# Shaping a minibinder against RidA

Our target is RidA from Actinomycetes, an enamine deaminase of the YjgF/YER057c/UK114 family that clears away reactive enamine intermediates. The site we are looking at consists of two strands, one face of a helix and the neighbouring loops.

Here is the target: MYLAGQCPVAADGSVAEGVLPQVDQVVANTAAALEFAGAEPADVVRTVVYVVTADRAVLSEVWDRLTGSEIGEAFTSASTLVGVAQLGFEGQLVELDVTAALD

And here is our starting minibinder, 91 residues long: SLYIRATAGVLMKIDGKLLAGIEIEFRTENMTVRNYPFFDADAEEPYLLIIVEYDKNGRELKREERRFKTREDMRDAFQEIRRRVEASANQ

A model of the two together, with the target as the first chain:
């Protein structure tokens, strides 16, 4: 069994080509996970965003796409945005971990 | 407090088929449950939930597999698991 963060894998196992399409898939996957958990983006207290890039412009592009998405409120929390050399799945360019806290 | 961590991109081979899923972790000071929902359109009960329970020291206590005919039934099971983990914070 493989365990990973919010990866850009579609329900059929495919990974979209390009960083921004992968961000859109990660957004959809994260929204679904929050729904199953009974949480909302506003409940998120921590995010970690990994992007396969050495270019800060790509990091900014990903951040803008995430913050403008349907889960954008999650990124008003404590957030880390980091460029990395590789992620675990073939072709994977982005990964997102979110943590929500509920009382 | 209840902490919920969500991760996705879990790949698992089930009955020879590769399925993509999400990891949803419910955590309190006293227990953690990691939940792995999958969908297999070809199965008679296509919603599969793999559930792994851990004690407060991170030791695995049990694993179980549940199958459902509808997404709503799987969501209801999720909410019951969440309520059980929340209750552990009062132990």
């Amino acid at each position: 069994m493989y365990l990973a963060g919010q990866c850009p894998v579609a329900a059929d196992g495919s990974v979209a080509e390009g960083v921004l399409p992968q961000v859109d898939q990660v957004v959809a996957n994260t929204a679904a996970a929050l729904e199953f958990a009974g949480a909302e983006p506003a409940d998120v207290v921590r995010t970690v965003v990994y992007v396969v890039t050495a270019d800060r412009a790509v990091l900014s592009e990903v951040w803008d796409r995430l913050t403008g998405s349907e889960i954008g409120e999650a990124f008003t929390s404590a957030s880390t945005l980091v460029g990395v050399a590789q992620l675990g799945f073939e072709g994977q360019l982005v990964e997102l971990d979110v943590t929500a806290a509920l009382d | 407090s209840l902490y919920i961590r969500a991760t996705a991109g879990v790949l698992m081979k089930i009955d020879g088929k590769l399925l993509a899923g999400i990891e949803i972790e419910f955590r309190t000071e006293n227990m953690t449950v990691r939940n792995y929902p999958f969908f297999d359109a070809d199965a008679e009960e296509p919603y599969l939930l793999i559930i792994v329970e851990y004690d407060k020291n991170g030791r695995e206590l049990k694993r179980e597999e549940r199958r459902f005919k509808t997404r709503e039934d799987m969501r209801d099971a999720f909410q019951e698991i969440r309520r059980r983990v929340e209750a552990s914070a009062n132990q």

At the start, the binder's first strand pairs with the target strand running from V98 to L102, while the binder's helix lies against the target's E35 and F36. Every structure and outcome here is computed, not measured, with each change's effect inferred from the predicted interface.

A script picks the changes, always in the binder. We compare each design with the baseline, meaning the best design so far, and carry its changes forward only if it improves on that.

## 1. L11R and R75P

On the matter of L11R and R75P, predicted binding suffers. In the baseline, the binder's L11 rests against the target's F89, and R75 forms a salt bridge with the target's E35 while leaning on F36. The new design yields no trustworthy arrangement of the complex, so we cannot read its contacts. A charge beside an aromatic ring could be responsible, as could a proline in the binder's helix.

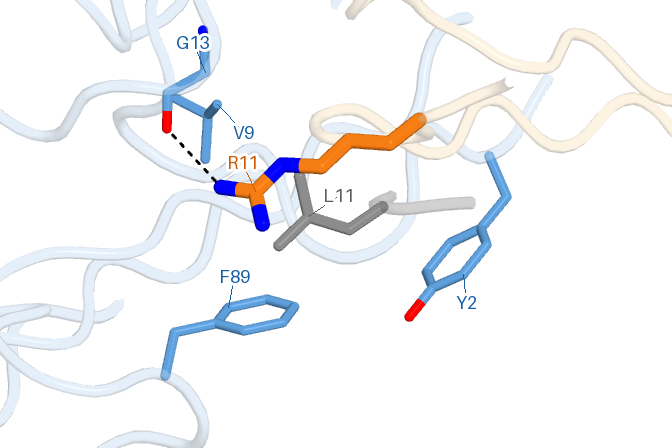
L11R near the target's Y2, V9, G13 and F89, with the old side chain gray, the new one orange and the target's residues blue. In every panel, a dashed line is a polar contact in that particular model; the text follows the consensus of the predictions, so the two can differ.

## 2. F78I

Think of F78I as a predicted upgrade to binding. This helix position touches the target's F36 both before and after, but the binder settles differently. Its A20 gains a backbone hydrogen bond with the target's A11, and I24 reaches the target's A37, while the first strand gives up some contacts. Perhaps the smaller isoleucine lets the helix sit more comfortably around F36. F78I enters the baseline.

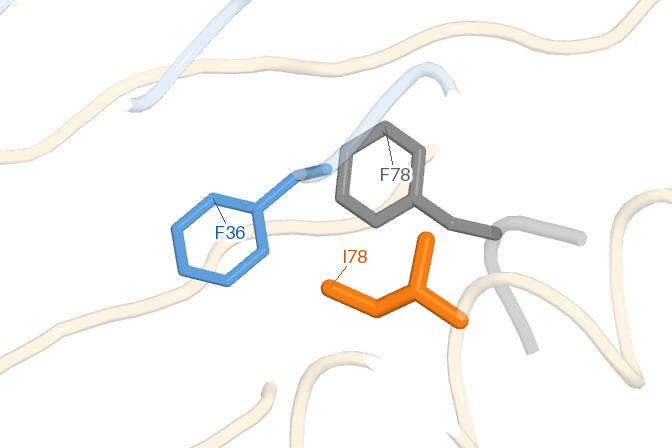
F78I beside the target's F36.

## 3. A6I and L22 in place of I22

Under A6I and I22L, interaction with the target is predicted to be strongly favoured. The binder's A6, in the first strand, only grazes the target; isoleucine packs against the target's A33 and L34 and makes a backbone hydrogen bond with V98. In a binder loop, I22 touches just the target's A33, whereas leucine covers N29, A32, A33 and F36.

The binder moves again, and its first residues recover their contacts with the target's A101, L102 and D103. Better hydrophobic coverage of the target's helix is a plausible explanation, though we cannot divide the credit. Both changes join F78I in the baseline.

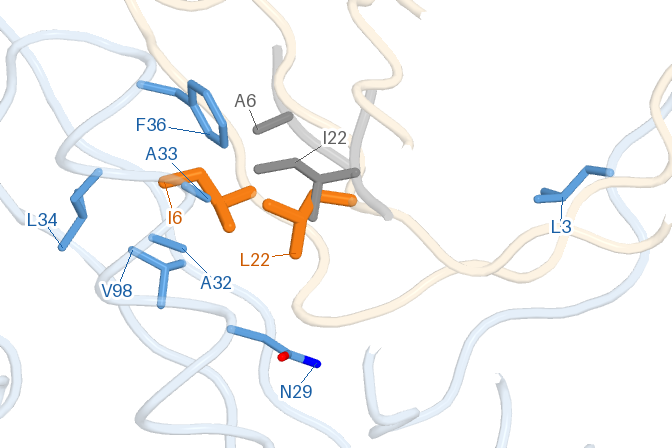
A6I and I22L among the target's L3, N29, A32, A33, L34, F36 and V98.

## 4. K13M and A20M

K13M with A20M: a much worse binder, by prediction. In the binder's second strand, methionine keeps K13's backbone bond to the target's Y2 but loses the packing against it. Position 20 stays on the target's V9 and trades A11 for A10. The binder's A8 also lets go of the target's V26 and N29, so the extra bulk at 20 may be disturbing nearby packing. We keep the baseline.

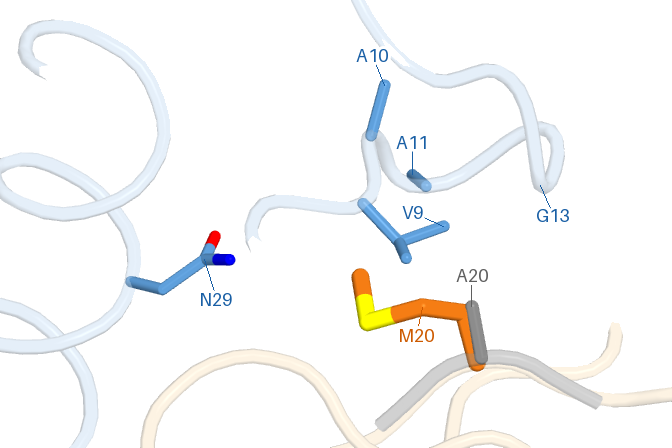
A20M near the target's V9, A10, A11, G13 and N29.

## 5. I6V and P37F

With I6V and P37F, the modelled complex seems far more loosely bound. Valine, one carbon shorter, touches the target's A33 and V98 but no longer L34. In a binder strand, phenylalanine keeps P37's contact with the target's F36 and adds P8. The binder shifts, and its R5 loses a salt bridge to the target's D97. Either the shorter side chain or the added ring could be the cause.

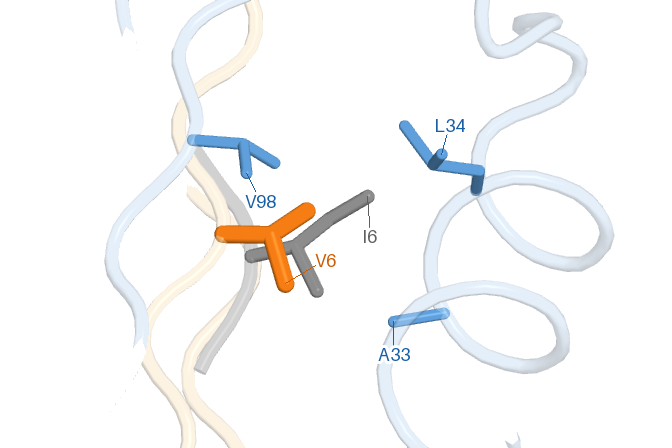
I6V beside the target's A33, L34 and V98.

## 6. I4Y and I6M

When we examine predicted binding for I4Y and I6M, the result is a large loss relative to the baseline. Tyrosine extends position 4's packing from the target's A37 to A39, A100 and L102, and methionine adds packing on the target's V98. Both keep their backbone bonds, yet the binder's R5 salt bridge to D97 disappears. Notice that touching more residues need not mean fitting better: these larger side chains may crowd the paired strands.

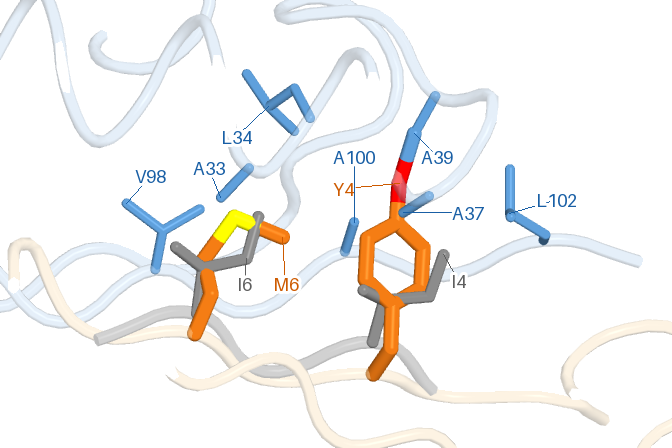
I4Y and I6M among the target's A33, L34, A37, A39, V98, A100 and L102.

## 7. R71L

On the matter of R71L, predicted binding suffers badly. The binder's R71, in the helix, forms a salt bridge with the target's E35 and lies against F36. Leucine keeps F36 and reaches the target's L3, but has no charge to offer E35. The binder shifts, losing its backbone bonds from A8 and G9 to the target's N29 and C7. Since this is a lone change, we can infer that the charge pair probably helps position the binder.

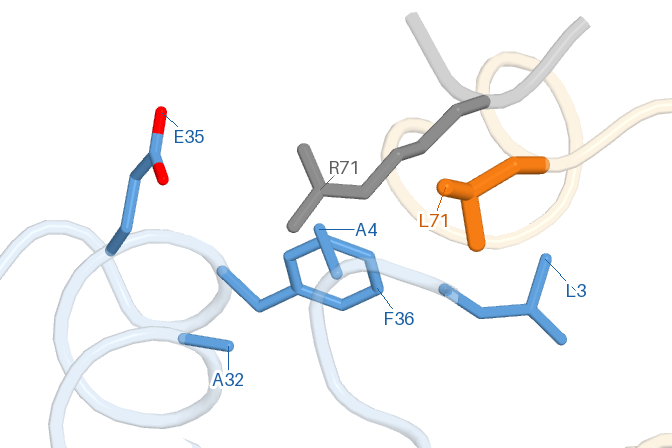
R71L near the target's L3, A4, A32, E35 and F36.

## 8. G9L and I14E

Think of G9L and I14E as a major downgrade to predicted binding. The binder's G9, in a loop, shares a backbone bond with the target's C7, and I14 packs on the target's M1. Neither replacement holds a lasting contact, and the binder's L11 loses its backbone bond to the target's A4. The loop may need glycine's flexibility, and glutamate is a poor partner for methionine; either could loosen the second strand.

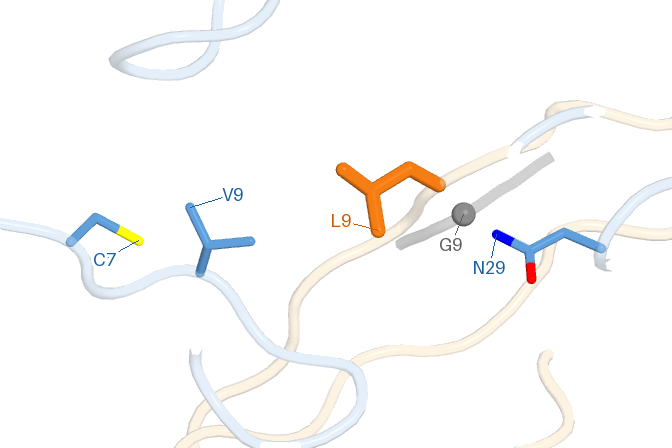
G9L near the target's C7, V9 and N29.

## 9. R82F

Under R82F, interaction with the target is expected to be strongly disfavoured. From the binder's helix, R82 hydrogen-bonds to the backbone of the target's A37 and G38, just where the target's helix ends. Phenylalanine gives up those bonds and packs against the target's L102 instead. A rigid, nonpolar ring may be a poor fit beside that polar backbone.

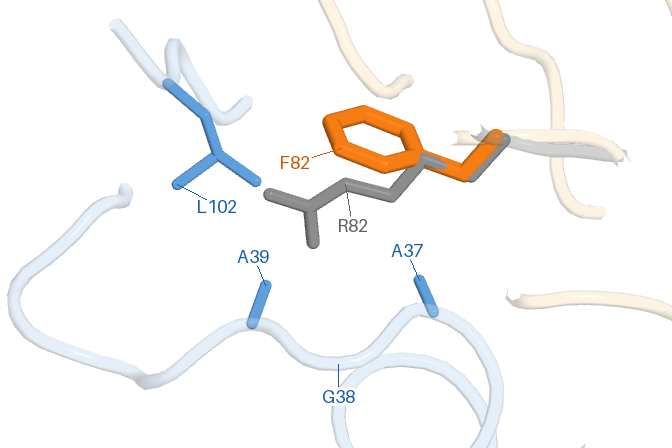
R82F near the target's A37, G38, A39 and L102.

## 10. L22R

L22R: a far weaker predicted binder. Arginine still lies along the target's N29, A32 and A33, but it loses leucine's contact with F36. Elsewhere, the binder's I14 and A20 part from the target's M1 and A11. This largely nonpolar patch offers a positive charge no obvious partner, which probably explains why leucine suits it better.

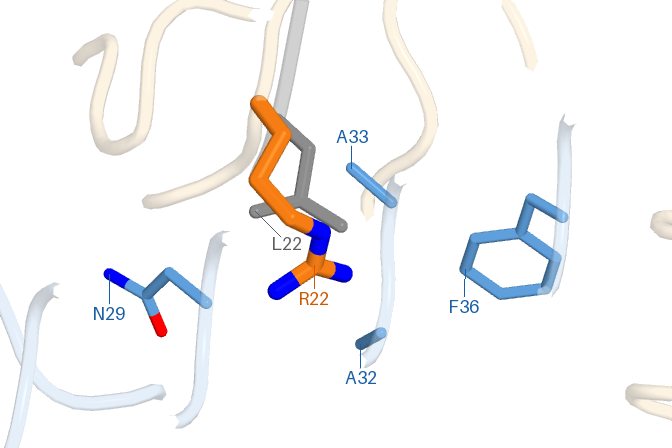
L22R beside the target's N29, A32, A33 and F36.

## 11. R82A

With R82A, the modelled complex seems about as tightly bound as the baseline. Alanine drops the hydrogen bonds to the target's A37 and G38 and makes no lasting contact of its own, while the binder's Q79 picks up packing on G38. So those bonds look dispensable, and phenylalanine's trouble more likely comes from what it adds. With no gain, R82 stays.

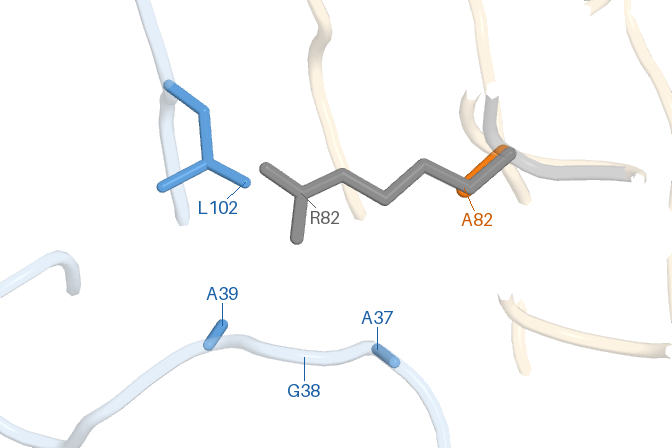
R82A near the target's A37, G38, A39 and L102.

## 12. L11F and R71M

For L11F and R71M, the computed result for binding is a large loss against the baseline. The binder's L11 makes backbone bonds with the target's A4 and G5 and packs on V9 and F89. In the shifted complex, phenylalanine merely brushes the target's G13, S14 and V15. Methionine at 71 keeps the target's F36 but forfeits the E35 salt bridge. Losing that charge is already costly in design 7, so we cannot tell what L11F contributes.

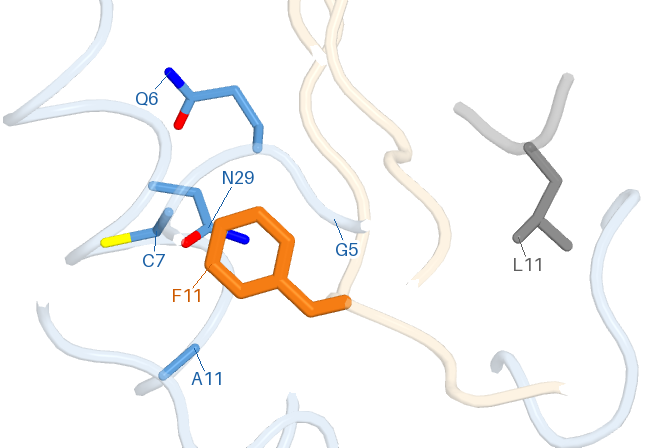
L11F near the target's G5, Q6, C7, A11 and N29, with the old binder laid onto the new pose.

## 13. R82I

On the matter of R82I, predicted binding suffers heavily. Isoleucine loses arginine's bonds to the target's backbone and only skims A37 and L102. Alanine loses the same bonds at no evident cost, so the contacts alone do not explain this. Taken with phenylalanine, it suggests that bulky hydrophobic side chains are unwelcome here.

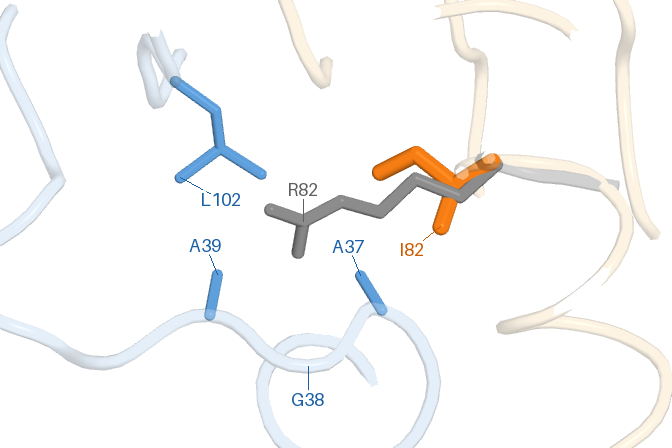
R82I near the target's A37, G38, A39 and L102.

## 14. F26W

Think of F26W as a steep downgrade to predicted binding. From a binder strand, both rings pack on the target's A37, and the one contact lost is the hydrogen bond from the binder's S1 to the target's D103. That hardly accounts for so large an effect, though tryptophan may simply be too big for the space.

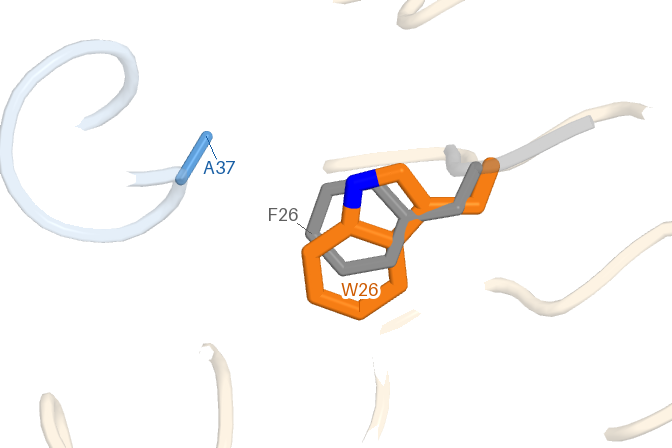
F26W beside the target's A37.

## 15. I6A and I78V

Under I6A and I78V, interaction with the target is predicted to be heavily disfavoured. Alanine loses the packing on the target's A33 and L34 and the backbone bond to V98, associating instead with the target's Y2, L3 and A4. Valine at 78 still touches the target's F36. The altered partners point toward position 6 and fit the idea of isoleucine as an anchor, but both side chains shrink at once.

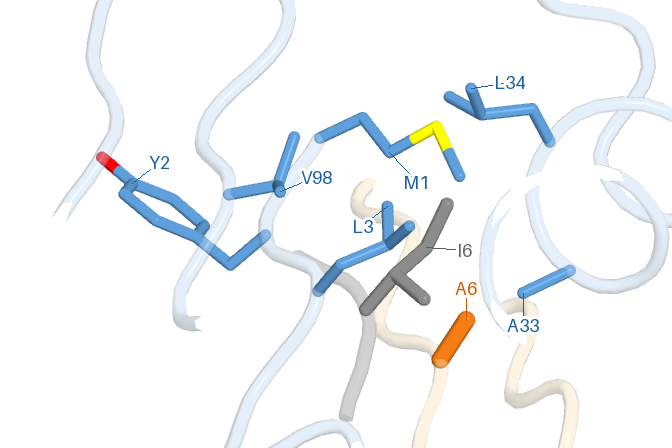
I6A among the target's M1, Y2, L3, A33, L34 and V98.

## 16. L11Q and I14F

L11Q with I14F: a worse binder in the prediction. Glutamine keeps the target's A4 and V9 and adds a hydrogen bond to the backbone of G13, but loses the G5 bond and the packing on F89. Phenylalanine at 14 stays on the target's M1. The new polar contact may not repay the lost hydrophobic one, although I14F could contribute too.

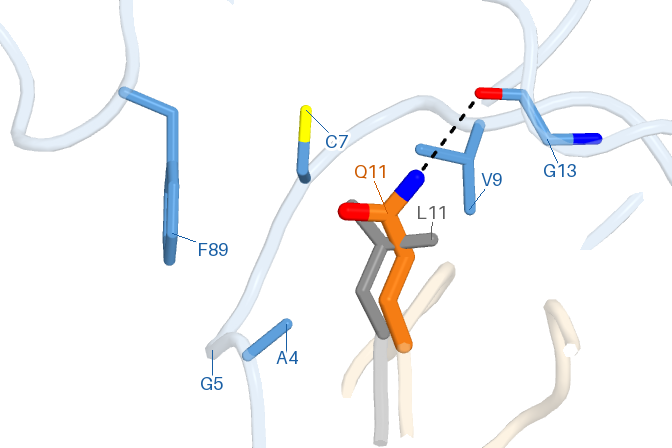
L11Q near the target's A4, G5, C7, V9, G13 and F89.

## 17. K13N and L22V

With K13N and L22V, the modelled complex seems much more loosely bound. Asparagine loses both of K13's interactions with the target's Y2, and the binder's neighbouring M12 and I14 lose contacts as well. Valine reaches only the target's N29, giving up A32, A33 and F36. Both replacements are shorter, and lost reach at either site could explain the outcome.

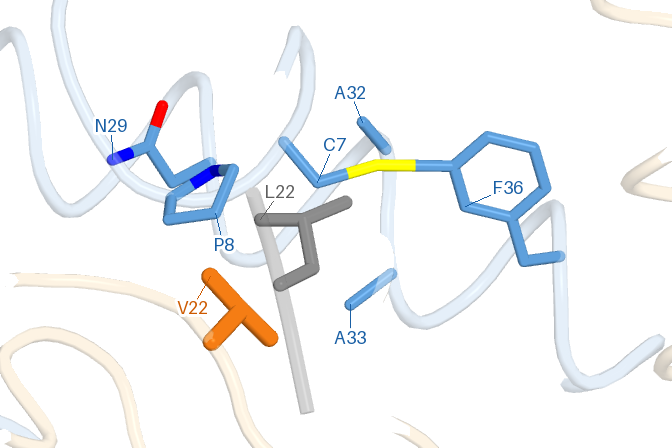
L22V near the target's C7, P8, N29, A32, A33 and F36.

## 18. S1H and R71F

Examining predicted binding for S1H and R71F, we find a large loss relative to the baseline. At the binder's tip, histidine preserves serine's hydrogen bond to the target's D103. Phenylalanine at 71 lies against the target's E35 and F36 but cannot form the salt bridge. That makes position 71 the likelier cause, in line with design 7.

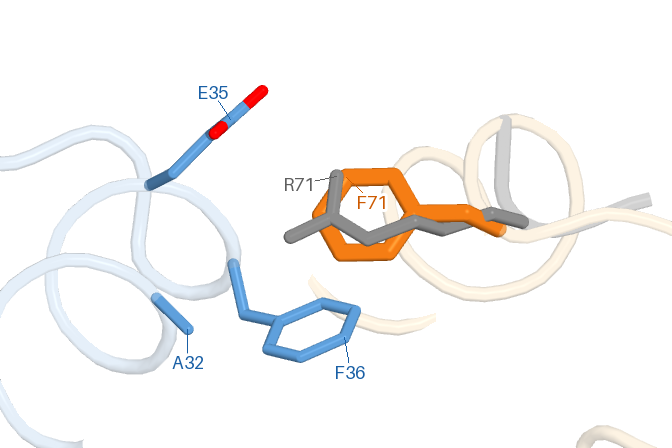
R71F beside the target's A32, E35 and F36.

## 19. A8Y

On the matter of A8Y, predicted binding suffers greatly. The binder's A8, in the loop between its first two strands, nestles against the target's V26 and hydrogen-bonds to N29 through its backbone. Tyrosine only packs on N29. The binder shifts, and its T7, G9 and V10 lose contacts with the target's Q6, C7 and L3. There is probably no room here for a ring.

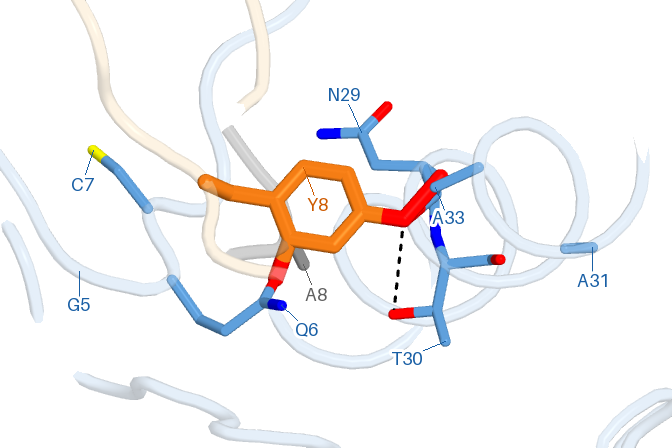
A8Y near the target's G5, Q6, C7, N29, T30, A31 and A33.

## What this target wants

The best design overall is design 3, carrying A6I, I22L and F78I, and it is predicted to bind far better than the start.

Here is its sequence: SLYIRITAGVLMKIDGKLLAGLEIEFRTENMTVRNYPFFDADAEEPYLLIIVEYDKNGRELKREERRFKTREDMRDAIQEIRRRVEASANQ

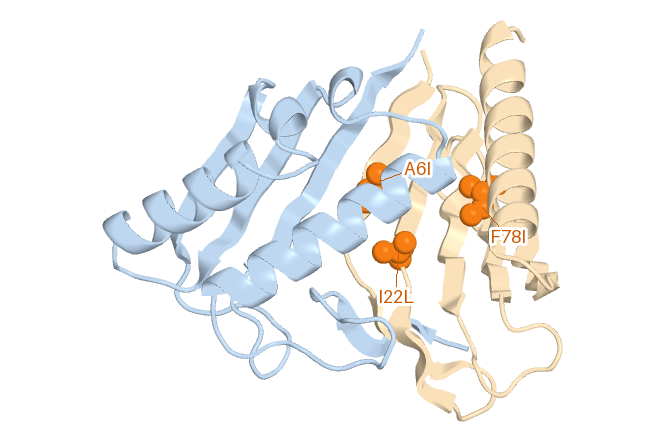
The whole final complex, with the target pale blue, the binder pale orange and the side chains that differ from the start as orange spheres.

The predictions favour a binder that pairs its backbone with both target strands: the binder's L2, I4 and I6 with the target's L102, A100 and V98, and the binder's L11 and K13 with the target's A4, G5 and Y2. Between those binder strands, they favour a small residue at 8 and, less certainly, glycine at 9.

On the target's helix, they favour hydrophobic side chains of moderate size: isoleucine at binder position 6 for A33 and L34, leucine at 22 reaching F36, and isoleucine at 78 beside that same ring. The binder's F26 covers the target's A37. Arginine is preferred at 71, where it joins R75 in pairing with the target's E35. Leucine at 11, facing the target's V9 and F89, also seems worth keeping, though the evidence for positions 6 and 11 comes only from paired changes.

As for what to avoid, the predictions argue against a positive charge at binder position 22, a nonpolar replacement at 71 and larger rings at 8 or 26. At 82, they accept arginine or alanine and disfavour bulky hydrophobic side chains.